The target is a putative pre-16S rRNA nuclease from Abyssibacter, or possibly one domain of it.

Target sequence: MPDTPDSPARSPAEHLQDRPAGVYLAFDYGSLRIGVAVGDTVSRQPKPIATIDNQTKQRWSQIAELLAAWQPVGLVVGVPLTLDDQRQPMTEAAERFCRRLKGRYHLPVYPAEERMTSLEADLTPVAGQSRDAVAAAHILSDWLGRD

Starting binder, a 72-residue minibinder: QSSSSEELREVKAELERMQQRIEKKMEKLARLAGKDPDRAQKLARMLIYLIEMYHEIYRKFERLESSSSSSQ

Modelled complex:
Amino acid sequence: MPDTPDSPARSPAEHLQDRPAGVYLAFDYGSLRIGVAVGDTVSRQPKPIATIDNQTKQRWSQIAELLAAWQPVGLVVGVPLTLDDQRQPMTEAAERFCRRLKGRYHLPVYPAEERMTSLEADLTPVAGQSRDAVAAAHILSDWLGRD
Amino acid sequence: QSSSSEELREVKAELERMQQRIEKKMEKLARLAGKDPDRAQKLARMLIYLIEMYHEIYRKFERLESSSSSSQ
């Protein structure tokens, strides 16, 4: 698997590991549901692919099935933050989810911090699964465009 | 020039990786056919997404190749 070792400077604000080229899964973690999207570092056109019920034990087997099927090179998790860096209740939950993913699957996990003031008011729910998965696709699109 | 060359190499490498991934999944689908229809259907749906990704990467390859030939 070719590496993209040409990460330039590691800025102090960047914990950043090399971002290997390939397929990524992204998660929009919520207390009730987890939205999932898939994307590729070259095409950079993420697509929503699943919504997982976060209230059942089956959530972890569903995540494992997605990982086995897609064999991503890394995972992305949205972590909501306000513009003034205030944390929200879901911030801690998303960070804990990152740690659980890293501990269970030993893949690189990238928190995608989003500055939030009242931006969640702009996220209009559509019917069910597609909203959560669409949000995950937005998270991945933004993260892939970062460079 | 090296930036453009490097991007083209990266796109070609990703096409090859995606083709190999699709090929492996196609072989698995052939083995599952008639034995595990539920898993075969899930795999077929995933193959549709992979082929779509391949197509988008290929369109990027075409754009880079066209740009390379015109700008030298």

The site on the target combines strand residues (Val23, Val38, Gly39, Asp40, Lys47, Ile49), a helix carrying Ala69 and Trp70, and loop residues such as Gly22, Val42 and Gln45. The binder meets it with two helices. Every structure and binding outcome here is computed, not measured. Mutations are always in the binder, and each variant is built on and compared with the template, the best design so far.

## Variant 1

Glu6→Asp + Glu10→Ser + Glu14→Asp shortens three side chains of helix 1. Glu6 has no stable contact, Glu10 grazes target Ala21 and Val42, and Glu14 rests on Val42 near the target's like-charged Asp40.

The variant is predicted to perform worse than the template, and no reliable binding mode emerges. Asp and Ser favor helices less than Glu does, which may contribute.

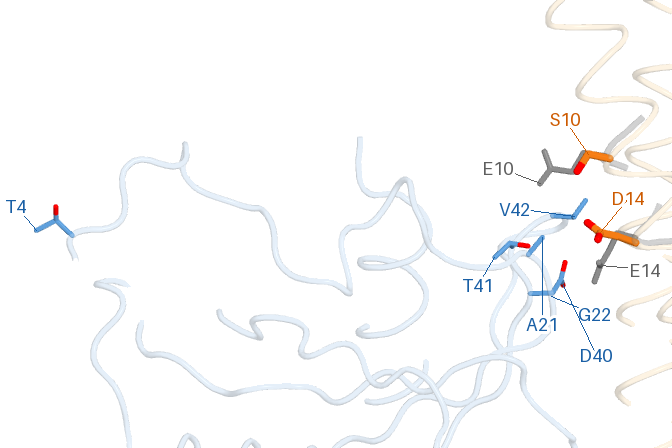
Glu14→Asp and Glu10→Ser near target Ala21, Asp40 and Val42, with old side chains gray, new ones orange and target residues blue. Dashes in these pictures mark polar contacts in a single prediction; some don't hold up in repeat predictions, and the text doesn't count them.

## Variant 2

Met53→Leu alters a helix 2 residue that lies against target Val38 and Trp70.

The change hurts predicted binding, leaving the binder without a dependable placement. Both residues are hydrophobic, so shape probably matters: unbranched Met can bend into spaces that Leu cannot.

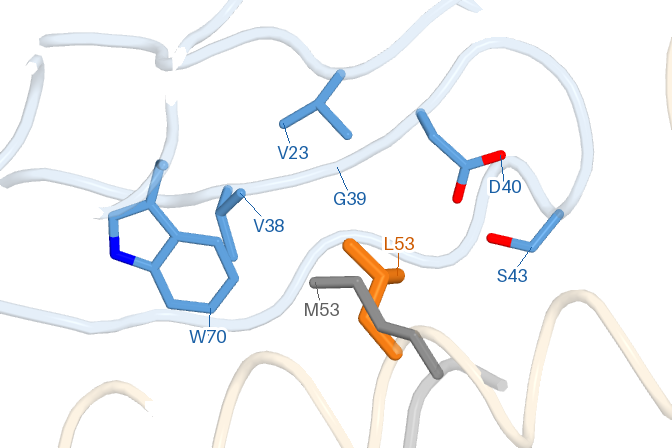
Met53→Leu among target Val38, Gly39, Asp40 and Trp70.

## Variant 3

Ser5→Glu + Lys25→Gln + Tyr49→His involves both helices. Ser5 has no lasting contact, Lys25 hydrogen-bonds to the backbone of target Ala69, and Tyr49 sits against target Ile49 and Trp70.

For modelled binding the combination is beneficial, and it becomes the template. Glu5 stays free, Gln25 leans on Ala69, and His49 keeps both partners of the tyrosine. Binder Glu14 and Arg21 gain packing with target Gly22 and Trp70, respectively. The smaller ring may let the helices settle closer, though no mutation is tested alone.

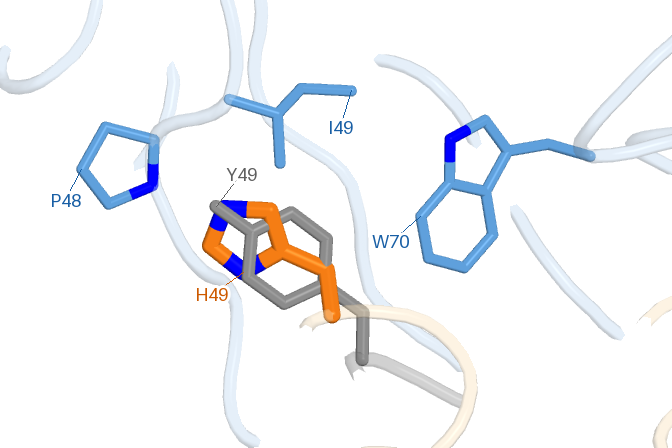
Tyr49→His beside target Pro48, Ile49 and Trp70.

## Variant 4

In Arg17→Leu + Gln25→Arg + Leu50→Arg, the outgoing Arg17 brushes target Ala21, Gln25 contacts target Ala69, and Leu50 contacts target Trp70.

This binder is predicted to underperform the template by a wide margin, with no trustworthy pose. A plausible cause is the cost of burying a charge at position 50, although the other mutations may share the blame.

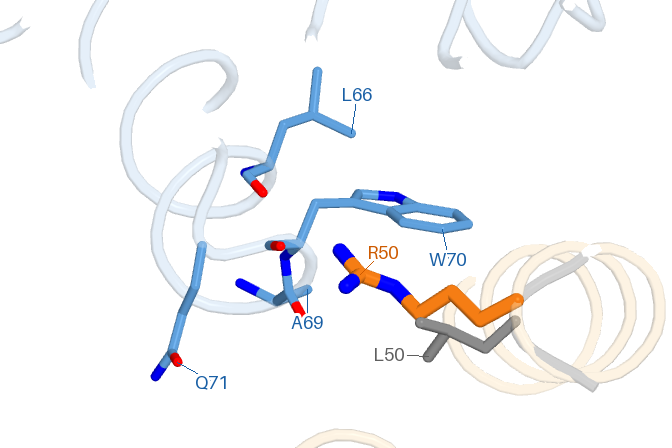
Leu50→Arg near target Ala69 and Trp70, with the variant laid onto the template's pose.

## Variant 5

Arg21→Leu replaces a helix 1 residue that packs against target Trp70 and Gln71 and hydrogen-bonds to their backbone.

The mutation is expected to weaken binding. Leu21 still touches both residues, but its side chain cannot donate hydrogen bonds, a loss that seems to go uncompensated in this template.

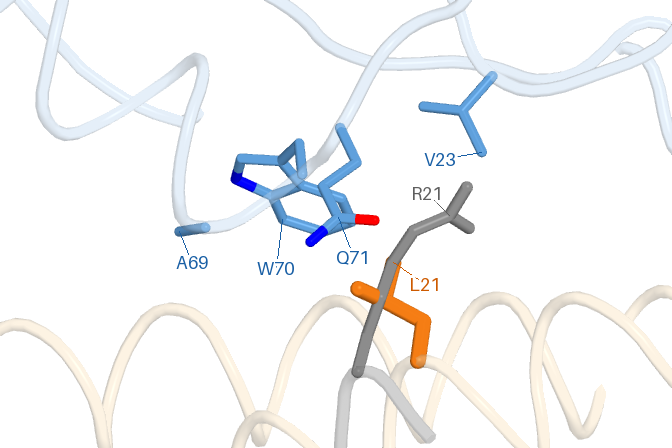
Arg21→Leu beside target Val23, Trp70 and Gln71.

## Variant 6

Leu50→Phe + Glu56→Lys + Lys60→Asp enlarges one side chain and reverses two charges on helix 2. Leu50 meets target Trp70, Glu56 lies on target Gln45 and forms a salt bridge with target Lys47, and Lys60 rests on target Val42.

The variant performs worse than the template in the prediction. The binder adopts another pose, where none of the new residues holds a contact. Repulsion between Lys56 and target Lys47, or crowding by Phe50, could disfavor the original placement.

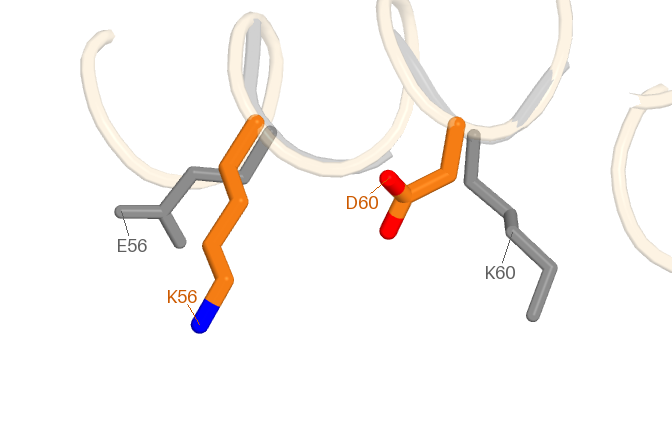
Glu56→Lys and Lys60→Asp, with the old binder laid onto the new pose and no target residue close enough to draw.

## Variant 7

Leu50→Met changes only the helix 2 leucine that contacts target Trp70.

The change greatly helps predicted binding and is carried forward. Met50 reaches target Ala69 as well as Trp70, while binder Arg21 trades packing on target Gln71 for Val23. A longer, flexible nonpolar chain apparently fits the end of this target helix better.

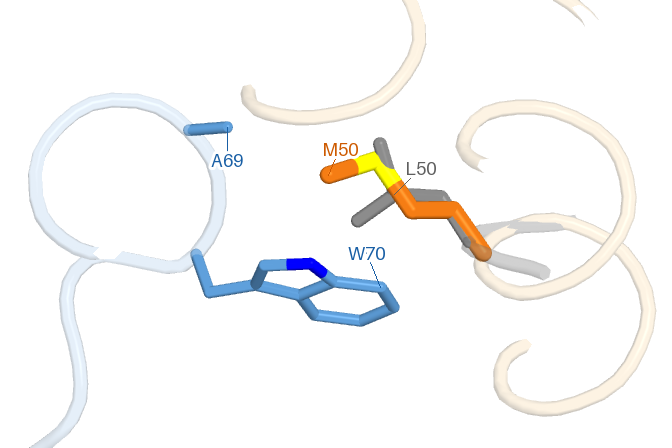
Leu50→Met against target Ala69 and Trp70.

## Variant 8

Next comes Glu14→Met + Arg39→Lys + Glu56→Asp. Glu14 touches target Gly22 and Val42, while Arg39 and Glu56 form salt bridges with target Glu65 and Lys47, respectively.

For computed binding the set is inconsequential, so the template stays. Met14 adds packing on target Asp40, but both salt bridges disappear, and binder Arg21 loses target Val23 and its hydrogen bond to Gln71. Gains and losses may cancel.

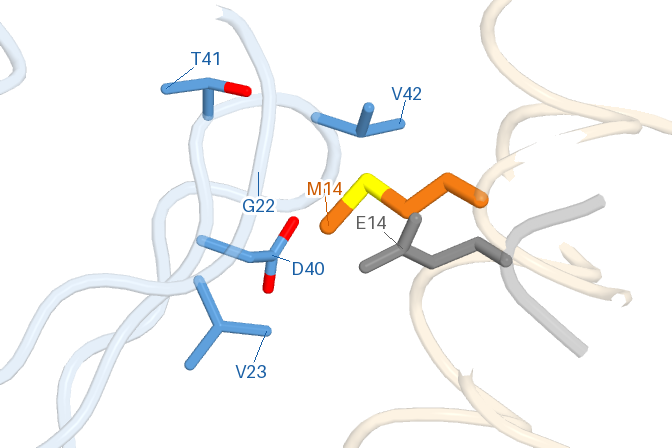
Glu14→Met near target Gly22, Asp40 and Val42.

## Variant 9

Lys24→Glu reverses the charge of a helix 1 residue that only skims target Ala68.

This binder matches the template in predicted binding and is not kept. Glu24 merely brushes target Gln71, so the position probably lies too far out for its charge to matter.

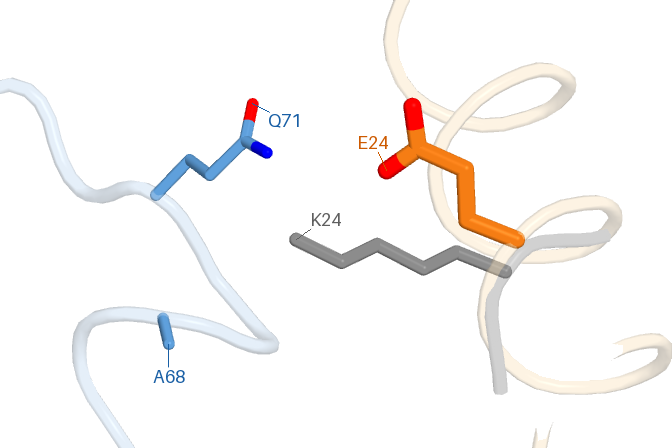
Lys24→Glu near target Ala68 and Gln71.

## Variant 10

Lys60→Tyr puts a ring in place of the helix 2 lysine resting on target Val42.

The mutation is expected to leave binding about as it is, and is set aside. Tyr60 also rests on Val42, while binder Glu14 loses target Gly22. Either a ring or the carbon chain of lysine seems adequate cover here.

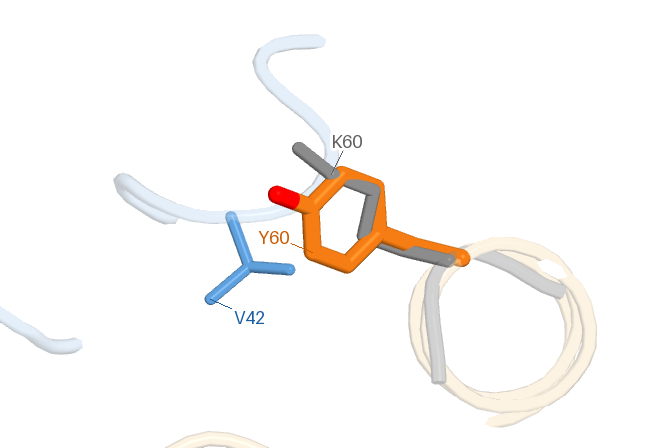
Lys60→Tyr beside target Val42.

## Variant 11

In Val11→Leu + Glu52→Asp + Glu56→Leu, the original Val11 touches target Val42, both glutamates pair with target Lys47, and Glu56 also contacts target Gln45.

The variant is modelled to perform worse than the template. Leu11 keeps Val42 and Leu56 lies on target Ser43 and Gln45, but Asp52 has no steady partner. Losing both salt bridges to Lys47 is a likely cost.

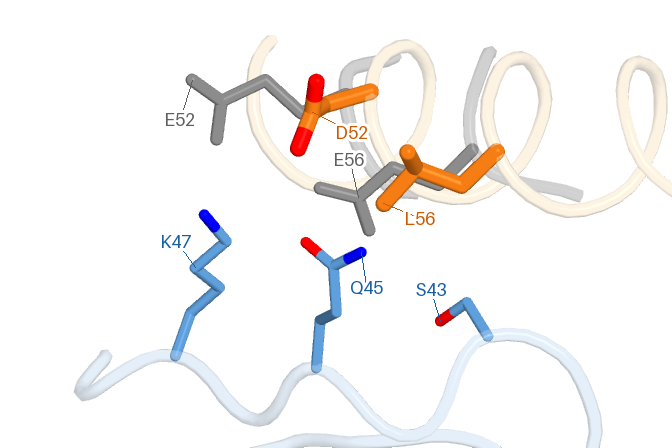
Glu56→Leu and Glu52→Asp near target Ser43, Gln45 and Lys47.

## Variant 12

Ile57→Leu moves the branch point of a helix 2 side chain that covers target Asp40 and Val42.

The change hurts predicted binding. Leu57 retains only Val42, and binder Arg21 loses its hydrogen bond to target Gln71, although Met53 gains target Lys47. The shape of Ile appears to suit this spot better than that of its isomer.

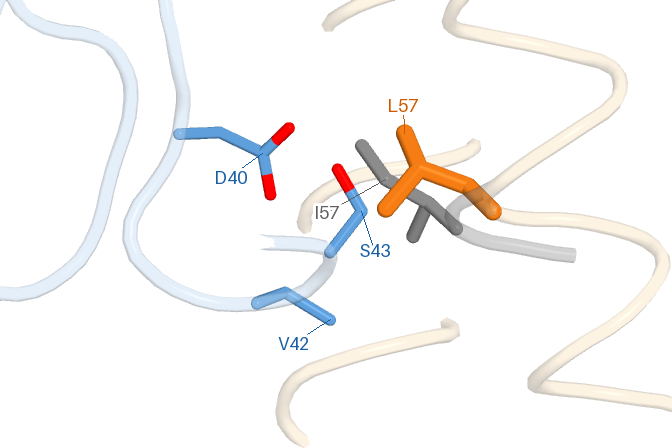
Ile57→Leu next to target Asp40, Val42 and Ser43.

## Variant 13

Glu14→Leu + Arg21→Leu + Met46→Ile alters three contact residues. Glu14 meets target Gly22 and Val42. Arg21 packs on target Val23 and Trp70 and hydrogen-bonds to the backbone of Trp70 and Gln71. Met46 touches target Ala69 and Trp70.

For predicted binding the trio is beneficial, and it becomes the template. Leu14 adds target Asp40 to its contacts, Leu21 lies on Trp70 and Gln71, and Ile46 keeps only Trp70. Binder Gln25 leaves Ala69.

Removing a negative charge near Asp40 may help, but this is not isolated, and Met14 brought no net gain in its own combination. Arg21→Leu alone was unfavorable earlier, so either its effect depends on context or its companions outweigh it.

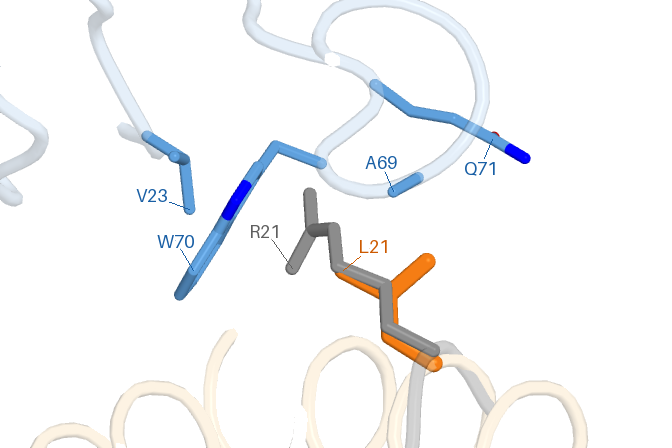
Arg21→Leu near target Val23, Ala69, Trp70 and Gln71.

## Variant 14

Glu56→Asp shortens the helix 2 acid that contacts target Gln45 and pairs with target Lys47.

This binder is predicted to match the template, which stays. Asp56 only grazes target Ser43, Gln45 and Lys47, suggesting that this salt bridge is dispensable on its own.

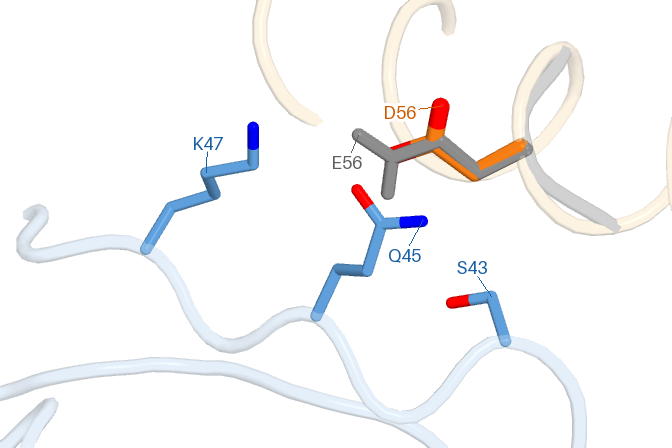
Glu56→Asp beside target Ser43, Gln45 and Lys47.

## Variant 15

Leu14→Ala + Leu21→Tyr + Ile57→Phe redistributes bulk. Leu14 and Ile57 both cover target Asp40 and Val42, Leu14 also meets Gly22, and Leu21 lies on target Trp70 and Gln71.

The combination is expected to weaken binding sharply. The pose shifts: Ala14 scarcely reaches the target, Phe57 spreads onto target Ala21 and Gly22, and Tyr21 leaves Trp70 and hydrogen-bonds to the backbone of target Ala69. Binder Val11, His49 and Met50 each lose a partner, so the rings may be levering the helices out of position.

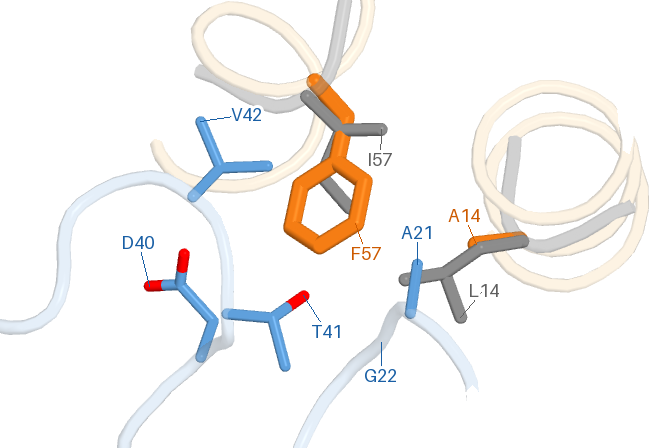
Ile57→Phe and Leu14→Ala near target Gly22, Asp40 and Val42, with the old binder laid onto the new pose.

## Variant 16

Val11→Arg + Met50→Ser + Met53→Glu makes three nonpolar positions polar. Val11 touches target Val42, Met50 covers target Ala69 and Trp70, and Met53 spans target Val38, Gly39, Asp40 and Trp70.

The variant performs far worse than the template in the prediction, and no convincing complex forms. Ser50 probably leaves a gap, while Glu53 would bury a negative charge next to target Asp40.

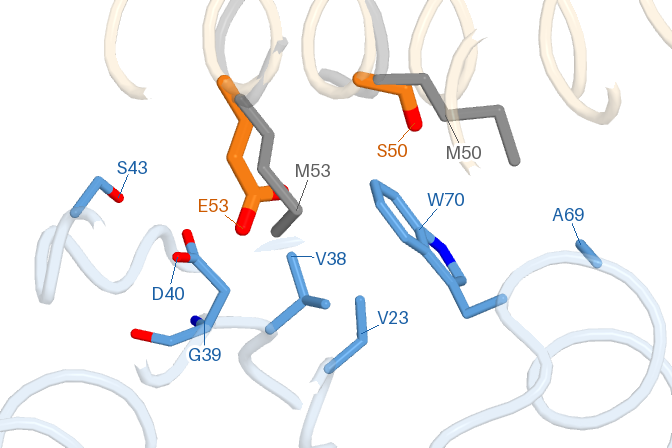
Met53→Glu and Met50→Ser near target Val38, Asp40 and Trp70, with the variant laid onto the template's pose.

## Variant 17

Val11→Thr swaps a methyl for a hydroxyl where helix 1 meets target Val42.

The change is neutral for modelled binding and is not retained. Thr11 preserves the contact, presumably because it has nearly the shape of valine.

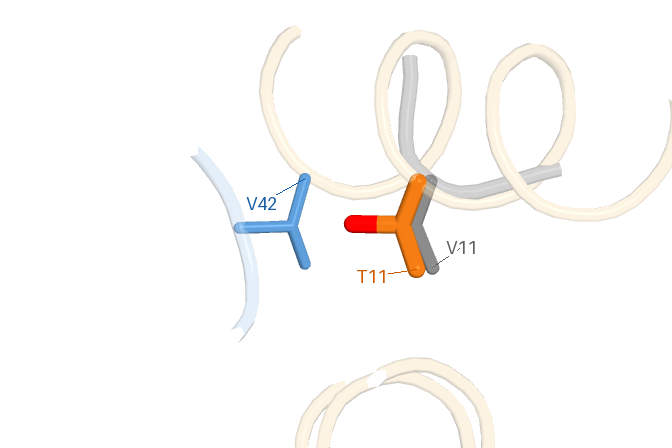
Val11→Thr against target Val42.

## Variant 18

Glu10→Arg + Leu14→Ile + Leu21→Phe lies along helix 1. Glu10 skims target Ala21, Leu14 covers target Gly22, Asp40 and Val42, and Leu21 meets target Trp70 and Gln71.

For predicted binding the set is very harmful. Arg10 finds no stable partner, Ile14 touches only target Ala21 and Gly22, and Phe21 exchanges target Trp70 for Ala69. Binder His49 and Glu56 also lose target Ile49 and Gln45, respectively. Misfitting side chains on helix 1 may thus disturb helix 2 as well.

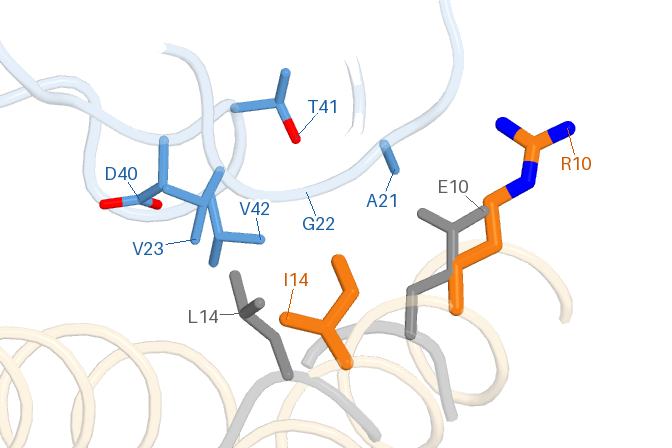
Leu14→Ile and Glu10→Arg near target Ala21, Gly22, Asp40 and Val42.

## What the target wants

The best design overall is variant 13, which carries Ser5→Glu + Glu14→Leu + Arg21→Leu + Lys25→Gln + Met46→Ile + Tyr49→His + Leu50→Met. It is predicted to bind far better than the starting binder, with a confidently modelled interface.

Final sequence: QSSSEEELREVKALLERMQQLIEKQMEKLARLAGKDPDRAQKLARILIHMIEMYHEIYRKFERLESSSSSSQ

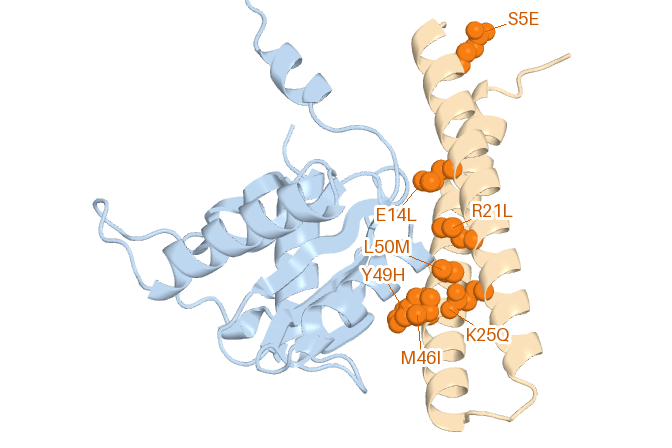
The final complex, with the target pale blue, the binder pale orange and side chains that differ from the start as orange spheres.

The predictions favor close-fitting, mostly nonpolar cover for two target patches. Around target Trp70, the binder places Leu21, Ile46, His49, Met50 and Met53, and flexible Met beats Leu at both 50 and 53 in direct comparisons. Around target Asp40 and Val42, Ile is preferred to Leu at binder position 57, with Leu14 alongside, though the support for Leu14, Leu21, Ile46 and His49 comes only from combinations.

The rim is more forgiving: binder position 11 accepts Val or Thr, 24 either charge, 56 Glu or Asp, and 60 Lys or Tyr. The predictions favor keeping an acid within reach of target Lys47. From variants with several mutations, they also argue against charged or small polar residues at binder positions 50 and 53, shrinking position 14, and aromatic rings at 21, 50 and 57.